# Designing a nanobody against a Salmonella sulfate transporter

The target is a sulfate transporter from *Salmonella enterica*, a protein that helps move sulfate across the cell membrane. The 77-residue sequence used here may be only one domain of it. The binder is a nanobody, a single antibody domain that reaches its target mostly through three loops, CDR1, CDR2 and CDR3. All structures and binding outcomes described here were computed by a model; none was measured in the laboratory.

Target sequence: MTPQLTWTREAGTLMLAGELDQDVLTPLWDARVEAMTGVTRIDLSQISRVDTGGLALLAHLVNQAKKTGQCRVAVWR

Starting nanobody: QVQLVESGGALVQPGGSLRLSCAASGFTLFSGLVRWYRQAPGKEREWVAGMIPAIDLDSYEDSVKGRFTISRDDARNTVYLQMNSLKPEDTAVYYCNVNSNGDYWGQGTQVTVSS

The predicted pose of the binder on its target:
Amino acid sequence: MTPQLTWTREAGTLMLAGELDQDVLTPLWDARVEAMTGVTRIDLSQISRVDTGGLALLAHLVNQAKKTGQCRVAVWR
Amino acid sequence: QVQLVESGGALVQPGGSLRLSCAASGFTLFSGLVRWYRQAPGKEREWVAGMIPAIDLDSYEDSVKGRFTISRDDARNTVYLQMNSLKPEDTAVYYCNVNSNGDYWGQGTQVTVSS
């Protein structure tokens, strides 16, 4: 299953890779609670493509984490 | 026909200021990830600043915080990098990068900080 949106979590950072777009975001959406557990940073440096759907997912993750006090920073390079 | 065009690079004295522009055509900056990079001779390209317009978020590399400011003008589909308190180590070719349904790069603009 490639190309896809993939994610890993290391030391409080959720690292996203691949495409952050409407066609491939559903697995991350479904796993959003589990993926964001203990996360304080989101790293977008490995994202090759983004669209409006992907940005909406990102905004949701950031907003949801703010309600729980877990994630306050989106980080990228 | 998609383009990113940087402009505003110049020779400036230490302590001076410059504003770089990155104008996009063929797509809208608002729905993308916007980044500024720079590359000095003999060094690897480094990230300087970034902006996610859709969620009104900007971020800066530690060495430029407080000196550089990223901003945008949606009517002109343009992003700016205001560079203040410039130092010789800021000398580099500055590149604008936008990721939006594709990965787009400008050709770069030279900034030289020297007396």

Residues are numbered sequentially along each chain.

The site on the target is largely nonpolar. A helix offers Leu55, Leu58, Ala59 and Val62, and a strand offers Val75 and Trp76. Loops add Leu44, Ser45, Ile47, Ser48, Arg49, Val50 and Arg77, so two positive charges sit among the greasy surfaces.

In the starting model, the binder's Leu33 (CDR1) lay against target Leu44 and Val50. Ile52, Ile55, Leu57 and Ser59 (all CDR2) met Trp76, Ala59, Ala74 and Trp76, respectively. Three binder side chains hydrogen-bonded to the target's backbone: Arg35 (CDR1) at Leu44, Tyr37 (framework) at Arg77, and Asn99 (CDR3) at Ser48 and Arg49. Arg35 also touched Trp76, while Tyr37 and framework Trp47 rested on Arg77.

This design was the first template. Each mutant was compared with the current template and replaced it only if it ranked better.

## 1. p.Ile55Leu

After p.Ile55Leu, the predicted affinity for the target was about the same, and the template was kept. Ile55, in CDR2, touched the target's Ala59; Leu55 touched both Leu58 and Ala59. The CDR3 residue Ser100 also gained a backbone-to-backbone hydrogen bond with Val50. Swapping one nonpolar side chain for another of equal size probably preserved the character of this contact.

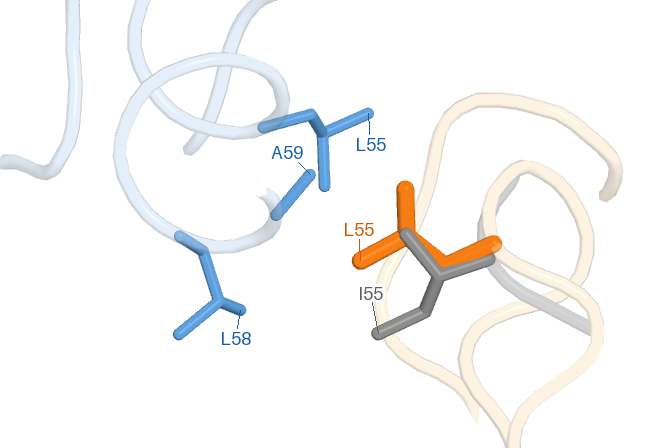
p.Ile55Leu beside target residues Leu55, Leu58 and Ala59, with the old side chain in gray, the new one in orange and the target's residues in blue. Here and below, any dashes link polar atoms that lie close in one sampled model; a bond that most other predictions lack is treated as absent in the text.

## 2. p.Asp58Glu

Note: p.Asp58Glu was expected to leave the complex with the target about unchanged, so the template stayed. Neither Asp58 nor Glu58, in CDR2, made a lasting contact with the target, and both carry a negative charge. Elsewhere, Leu33 reached Ile47 and Ser100 gained a backbone hydrogen bond with Val50, while Tyr37 lost its bond to the backbone of Arg77. These shifts may have offset one another.

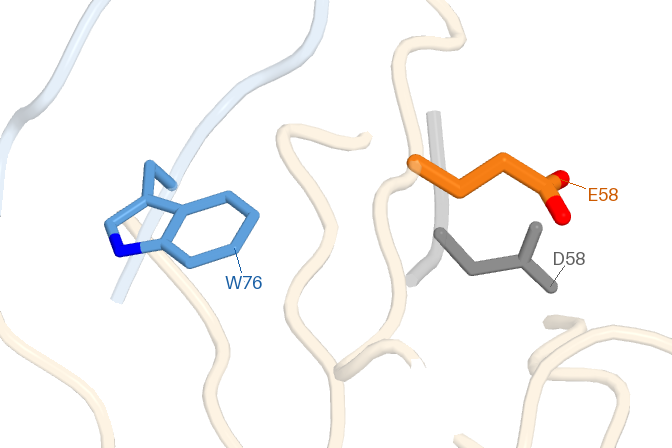
p.Asp58Glu, shown with target residue Trp76.

## 3. p.Leu33Met and p.Asp58Ile

The modeled complex suggested that p.Leu33Met with p.Asp58Ile, versus the template, loosened binding to the target. The template was retained. Leu33 had rested on Leu44 and Val50, whereas Asp58 had no steady partner. The mutant's placement was too uncertain to show what replaced those contacts. Since the mutations came together, the predicted loss cannot be assigned to either.

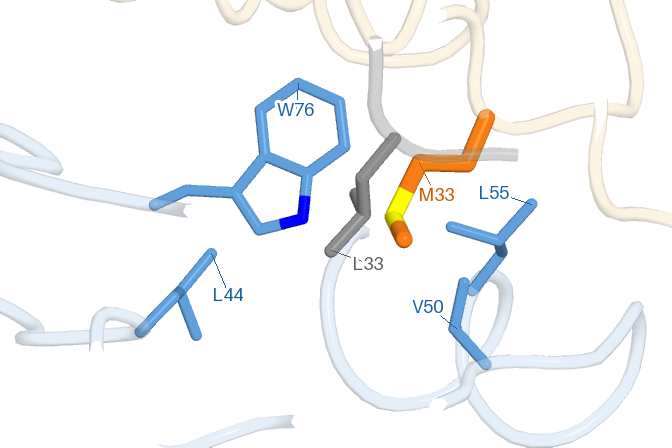
p.Leu33Met near target residues Leu44, Val50, Leu55 and Trp76.

## 4. p.Leu33Ser and p.Asp58Tyr

After p.Leu33Ser and p.Asp58Tyr, the predicted affinity for the target was lower, and the template did not change. Serine is smaller and more polar than leucine, so it probably offered less to the nonpolar pair Leu44 and Val50. Tyrosine, meanwhile, replaced a negative charge at position 58 with a bulky ring. The model gave no dependable arrangement for this mutant, and the two effects remain tangled.

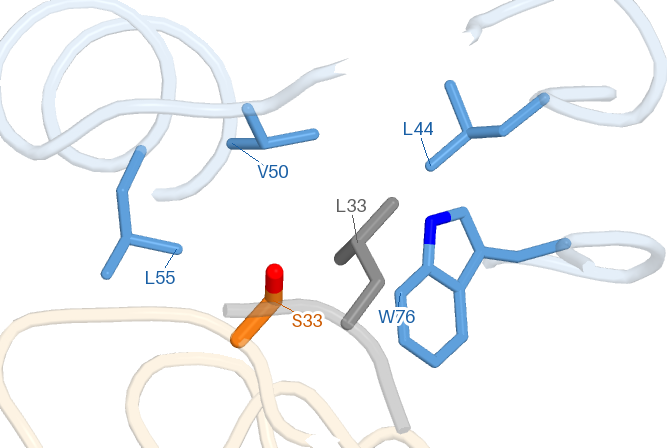
p.Leu33Ser near target residues Leu44, Val50, Leu55 and Trp76.

## 5. p.Ile52Leu

Note: p.Ile52Leu was expected to weaken the complex with the target, and the template was kept. Ile52, in CDR2, lay against Trp76. Leucine is just as nonpolar and has the same number of atoms, but it branches at a different point. That difference in shape may have mattered here, although the mutant's pose was not reliable enough to show how.

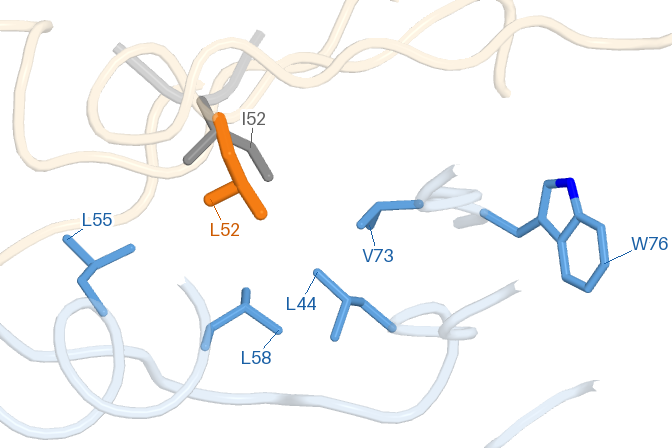
p.Ile52Leu with target residues Leu44, Leu55, Leu58, Val73 and Trp76.

## 6. p.Gly50Lys

The modeled complex suggested that p.Gly50Lys, versus the template, loosened binding to the target; the template stood. Gly50, at the start of CDR2, only grazed Trp76. Lysine brought a long, positively charged side chain to a part of the interface that already held the target's Arg77, so charge repulsion is a plausible cause. No trustworthy pose was available to confirm it.

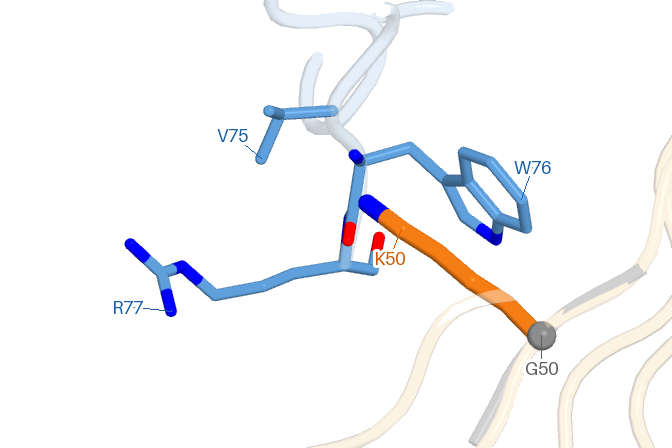
p.Gly50Lys laid onto the earlier design's pose, with target residues Val75, Trp76 and Arg77.

## 7. p.Ser59Phe

After p.Ser59Phe, the predicted affinity for the target was lower, leaving the template in place. Ser59, in CDR2, made a small contact surface against Trp76. Phenylalanine could in principle have stacked with that aromatic residue, but it is much larger than serine and may not have fitted. The model could not place the mutant with confidence.

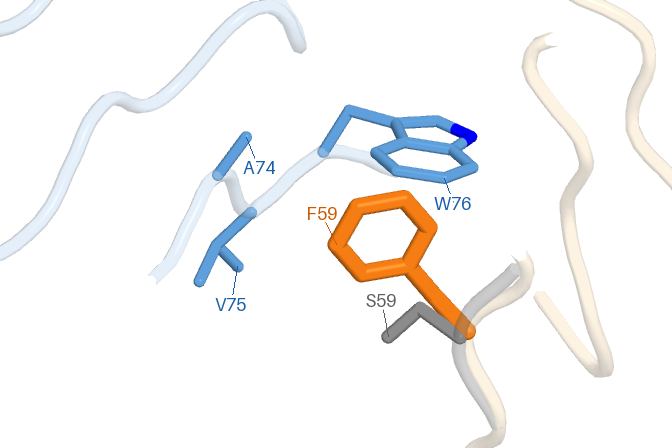
p.Ser59Phe laid onto the earlier design's pose, with target residues Ala74, Val75 and Trp76.

## 8. p.Arg35Thr and p.Asn99Ser

Note: p.Arg35Thr with p.Asn99Ser was expected to weaken the complex with the target, so the template was unchanged. In the template, Arg35 bonded to the backbone of Leu44 and lay along Trp76, and Asn99 bonded to the backbone of Ser48 and Arg49. Both replacements are shorter and probably could not reach as far. The new pose was uncertain, and the pair cannot be separated.

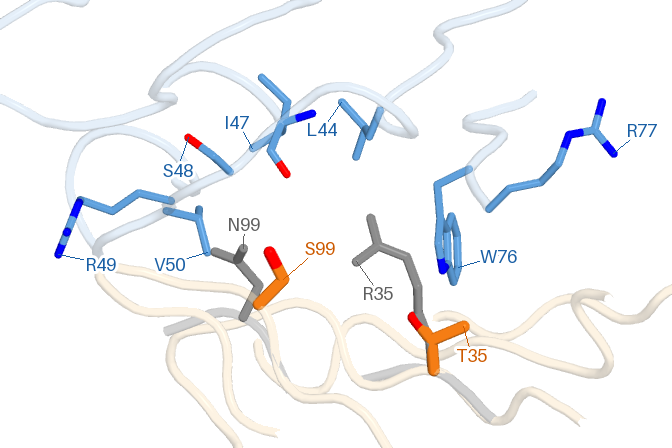
p.Arg35Thr and p.Asn99Ser laid onto the earlier design's pose, with target residues Leu44, Ile47, Ser48, Arg49, Val50, Trp76 and Arg77.

## 9. p.Leu33Gln and p.Gly50Leu

The modeled complex suggested that p.Leu33Gln with p.Gly50Leu, versus the template, did not appreciably change binding to the target. The template was kept. The nanobody shifted on the surface: Gln33 only brushed Val50, and Leu50 found no steady partner. Arg35 lost its bond to Leu44, and Tyr37 lost its contacts with Arg77, while Ile55 gained Val73. The listed contacts show more losses than gains, so they do not explain the unchanged ranking.

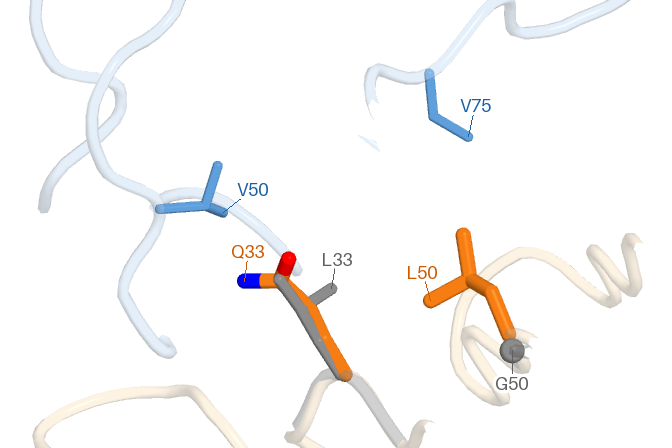
p.Leu33Gln and p.Gly50Leu, with the old binder laid onto the new pose, near target residues Val50 and Val75.

## 10. p.Leu57Phe and p.Ser100Asn

After p.Leu57Phe and p.Ser100Asn, the predicted affinity for the target was about the same, and the template remained. Leu57, in CDR2, had touched Ala74; Phe57 covered both Ala74 and Trp76, as its larger ring might allow. Position 100 still met Val50 only lightly. Leu33 exchanged Leu44 for Trp76, and both Arg35 and Tyr37 lost hydrogen bonds to the target's backbone, which may have cancelled the gain.

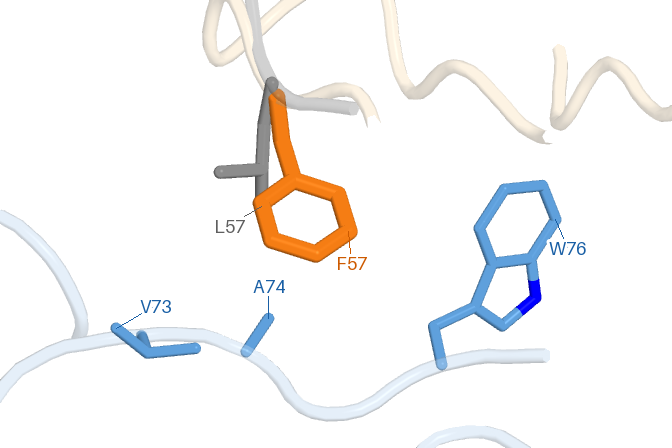
p.Leu57Phe beside target residues Val73, Ala74 and Trp76.

## 11. p.Ser31Pro and p.Ser59Gly

Note: p.Ser31Pro with p.Ser59Gly was expected to weaken the complex with the target, and the template was retained. Ser31, in CDR1, made slight contact with Val50 and Leu55, while Ser59 lay against Trp76. Glycine has no side chain to maintain the latter contact, and proline stiffens the chain at position 31. Either could have contributed, but the mutant's pose was unclear.

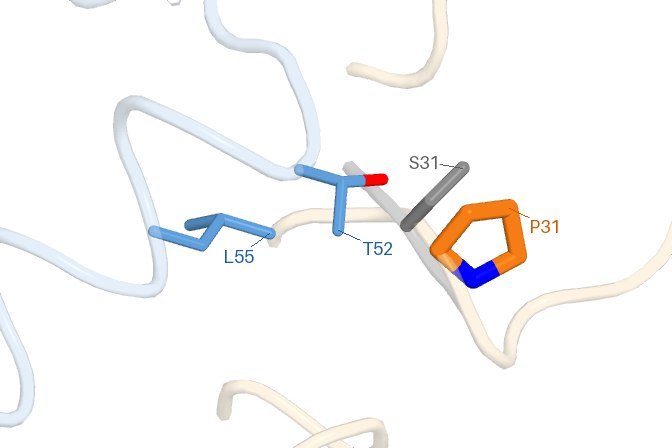
p.Ser31Pro near target residues Thr52 and Leu55.

## 12. p.Ser31Gln and p.Ser59Thr

The modeled complex suggested that p.Ser31Gln with p.Ser59Thr, versus the template, left binding to the target about the same. The template carried on. The longer Gln31 reached Thr52, while Thr59 met Ala74 and Trp76 only lightly. Tyr37 lost its contacts with Arg77. The new contact at Thr52 may have compensated for these losses.

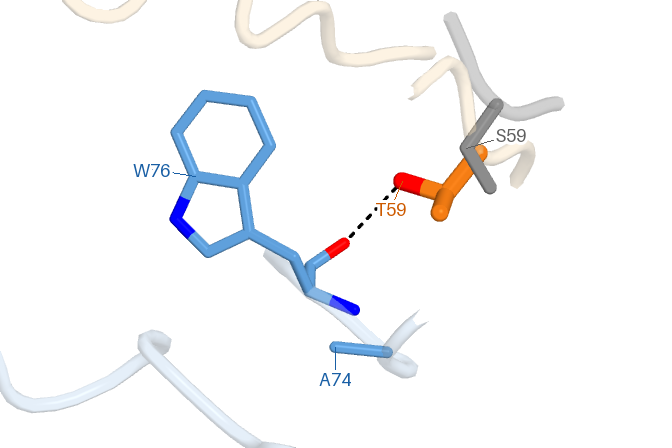
p.Ser59Thr beside target residues Ala74 and Trp76.

## 13. p.Leu57Val

After p.Leu57Val, the predicted affinity for the target was about the same, so the template was kept. Leu57 had touched Ala74, whereas the shorter Val57 settled against Val73. One small nonpolar contact replaced another, which probably explains why little changed.

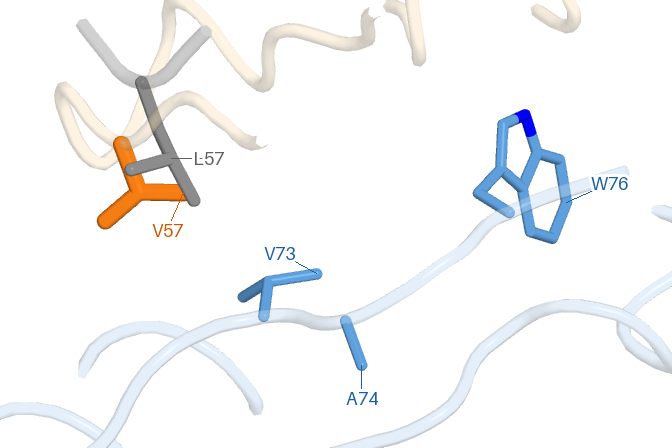
p.Leu57Val with target residues Val73, Ala74 and Trp76.

## 14. p.Asn99Met and p.Asn101Glu

Note: p.Asn99Met with p.Asn101Glu was expected to strengthen the complex with the target, and this mutant became the new template. In CDR3, Asn99 gave up its hydrogen bonds to the backbone of Ser48 and Arg49, but Met99 lay against the same two residues. Asn101 had barely met Arg49 and Val50; Glu101 formed a salt bridge with Arg49. Ser100 also gained a backbone hydrogen bond with Val50. The opposite charges at Glu101 and Arg49 probably helped, though the pair was never split.

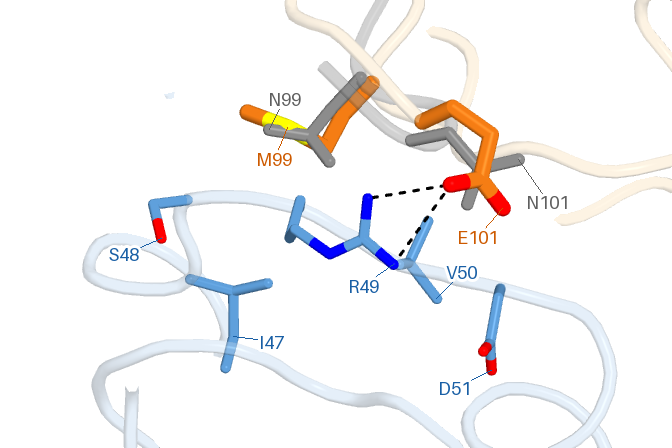
p.Asn99Met and p.Asn101Glu near target residues Ile47, Ser48, Arg49, Val50 and Asp51.

## 15. p.Gly50Tyr and p.Ala54Ser

The modeled complex suggested that p.Gly50Tyr with p.Ala54Ser, versus the template, greatly loosened binding to the target. The template from trial 14 was kept. Gly50 had no steady contact in this template, and Ala54, also in CDR2, only skimmed Leu55. Tyrosine's large, rigid ring may have been hard to accommodate, but the pose was unreliable and the mutations were not tested apart.

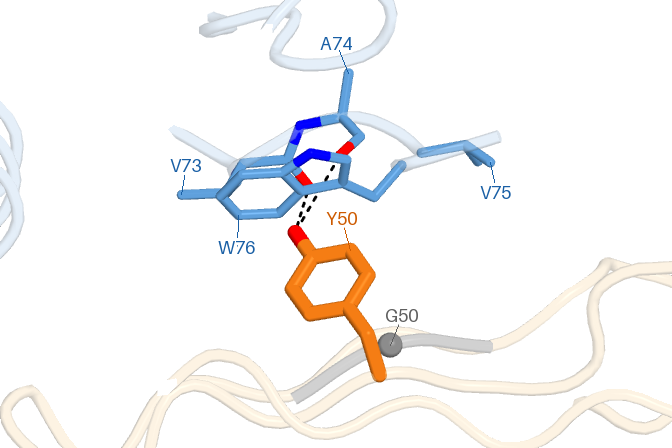
p.Gly50Tyr near target residues Val73, Ala74, Val75 and Trp76.

## 16. p.Gly32His

After p.Gly32His, the predicted affinity for the target was lower, and the template held. Gly32, in CDR1, lightly touched Leu55; His32 made no steady contact. The backbone hydrogen bond between Ser100 and Val50 disappeared, which may have contributed. The binder's Lys65 also moved away from the target's like-charged Arg72, a change that would normally help, so the contacts give a mixed picture.

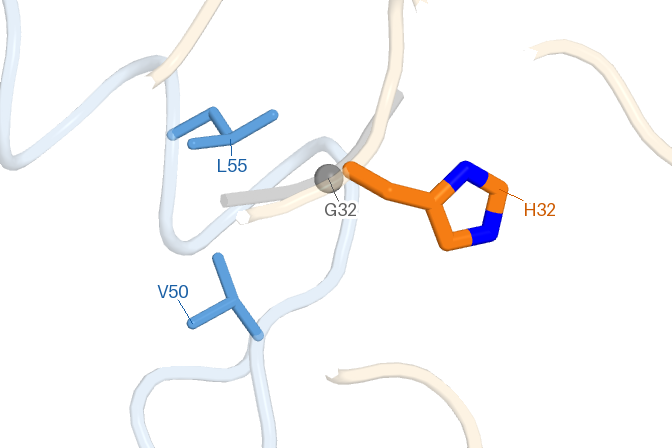
p.Gly32His near target residues Val50 and Leu55.

## 17. p.Leu29Ser and p.Ile55Leu

Note: p.Leu29Ser with p.Ile55Leu was expected to strengthen the complex with the target by a large margin, and the mutant became the template. Position 29, in CDR1, had no steady contact before or after. Leu55 again met Leu58 and Ala59. Trp47 gained Arg77 and Met99 gained Ile47, while Arg35 lost Val75 and Tyr37 lost its contacts with Arg77. In trial 1, p.Ile55Leu alone had made little difference, but on another template. The contacts do not fully account for the size of this gain.

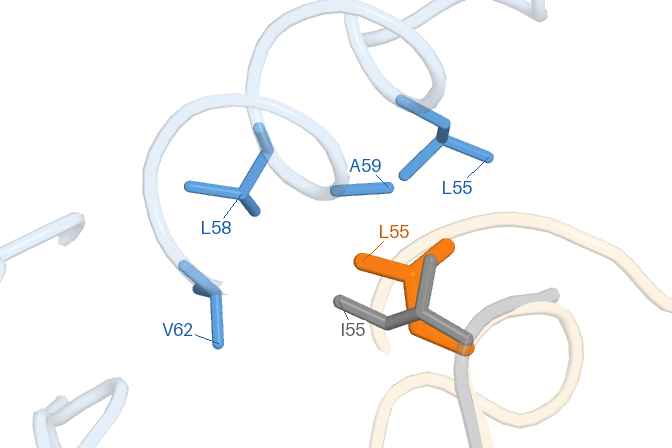
p.Ile55Leu beside target residues Leu55, Leu58, Ala59 and Val62.

## 18. p.Gly50Leu

The modeled complex suggested that p.Gly50Leu, versus the template, tightened binding to the target, and the mutant became the template. Gly50 had no steady contact, whereas Leu50 lay against Val75 and Arg77. Arg35 gained hydrogen bonds to the backbone of Leu44 and Arg77, and Leu57 reached Val75. The added nonpolar surface probably helped. In trial 9, the same mutation had found no steady partner, but it was paired with p.Leu33Gln on an earlier template.

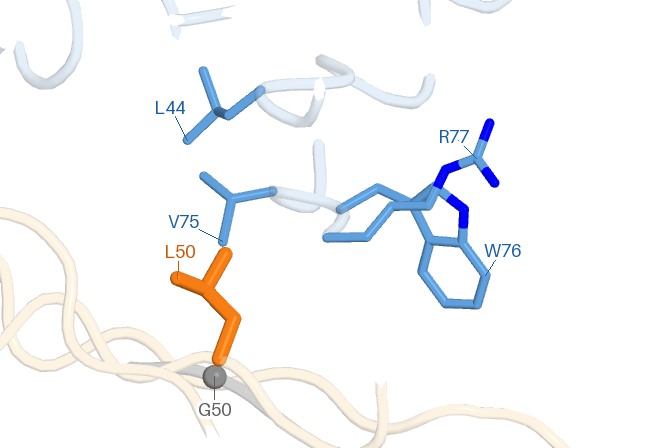
p.Gly50Leu with target residues Leu44, Val75, Trp76 and Arg77.

## What this target wants from a binder

The best design overall was the mutant from trial 18. It carried p.Leu29Ser, p.Gly50Leu, p.Ile55Leu, p.Asn99Met and p.Asn101Glu, and was predicted to bind far better than the starting nanobody, with a confident modeled interface.

Final nanobody: QVQLVESGGALVQPGGSLRLSCAASGFTSFSGLVRWYRQAPGKEREWVALMIPALDLDSYEDSVKGRFTISRDDARNTVYLQMNSLKPEDTAVYYCNVMSEGDYWGQGTQVTVSS

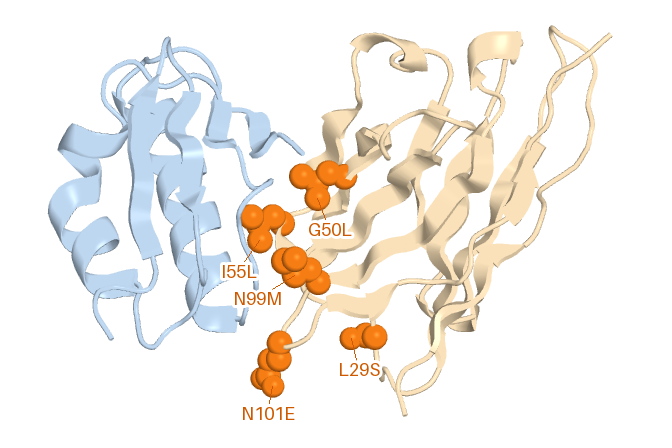
The whole final complex, with the target in pale blue, the binder in pale orange and the side chains that differ from the start as orange spheres.

The predictions favor a mostly nonpolar CDR2. Position 50 accepted leucine in the later template, where it covered Val75 and Arg77; lysine ranked worse, and tyrosine, tested alongside p.Ala54Ser, far worse. Position 52 favored isoleucine over leucine. Position 55 took either, with leucine present in the best design. Position 57 tolerated leucine or valine, and phenylalanine when paired with p.Ser100Asn. At position 59, small and polar looks safest: phenylalanine ranked worse, as did glycine in a pair, while threonine in a pair held level.

In CDR1, leucine at position 33 is a sensible default against Leu44 and Val50, though every alternative was tested in a pair. Arg35 is worth keeping for its hydrogen bonds to the target's backbone, with the same caution. Glycine at position 32 was favored over histidine.

In CDR3, the predictions favor methionine at position 99, beside Ile47, Ser48 and Arg49, together with glutamate at position 101. The salt bridge from Glu101 to Arg49 was not among the final contacts, where Glu101 instead made a backbone hydrogen bond with Val50, so its lasting value is uncertain.

The main things to avoid are added positive charge near Arg77, and bulky rings at positions 50 and 59.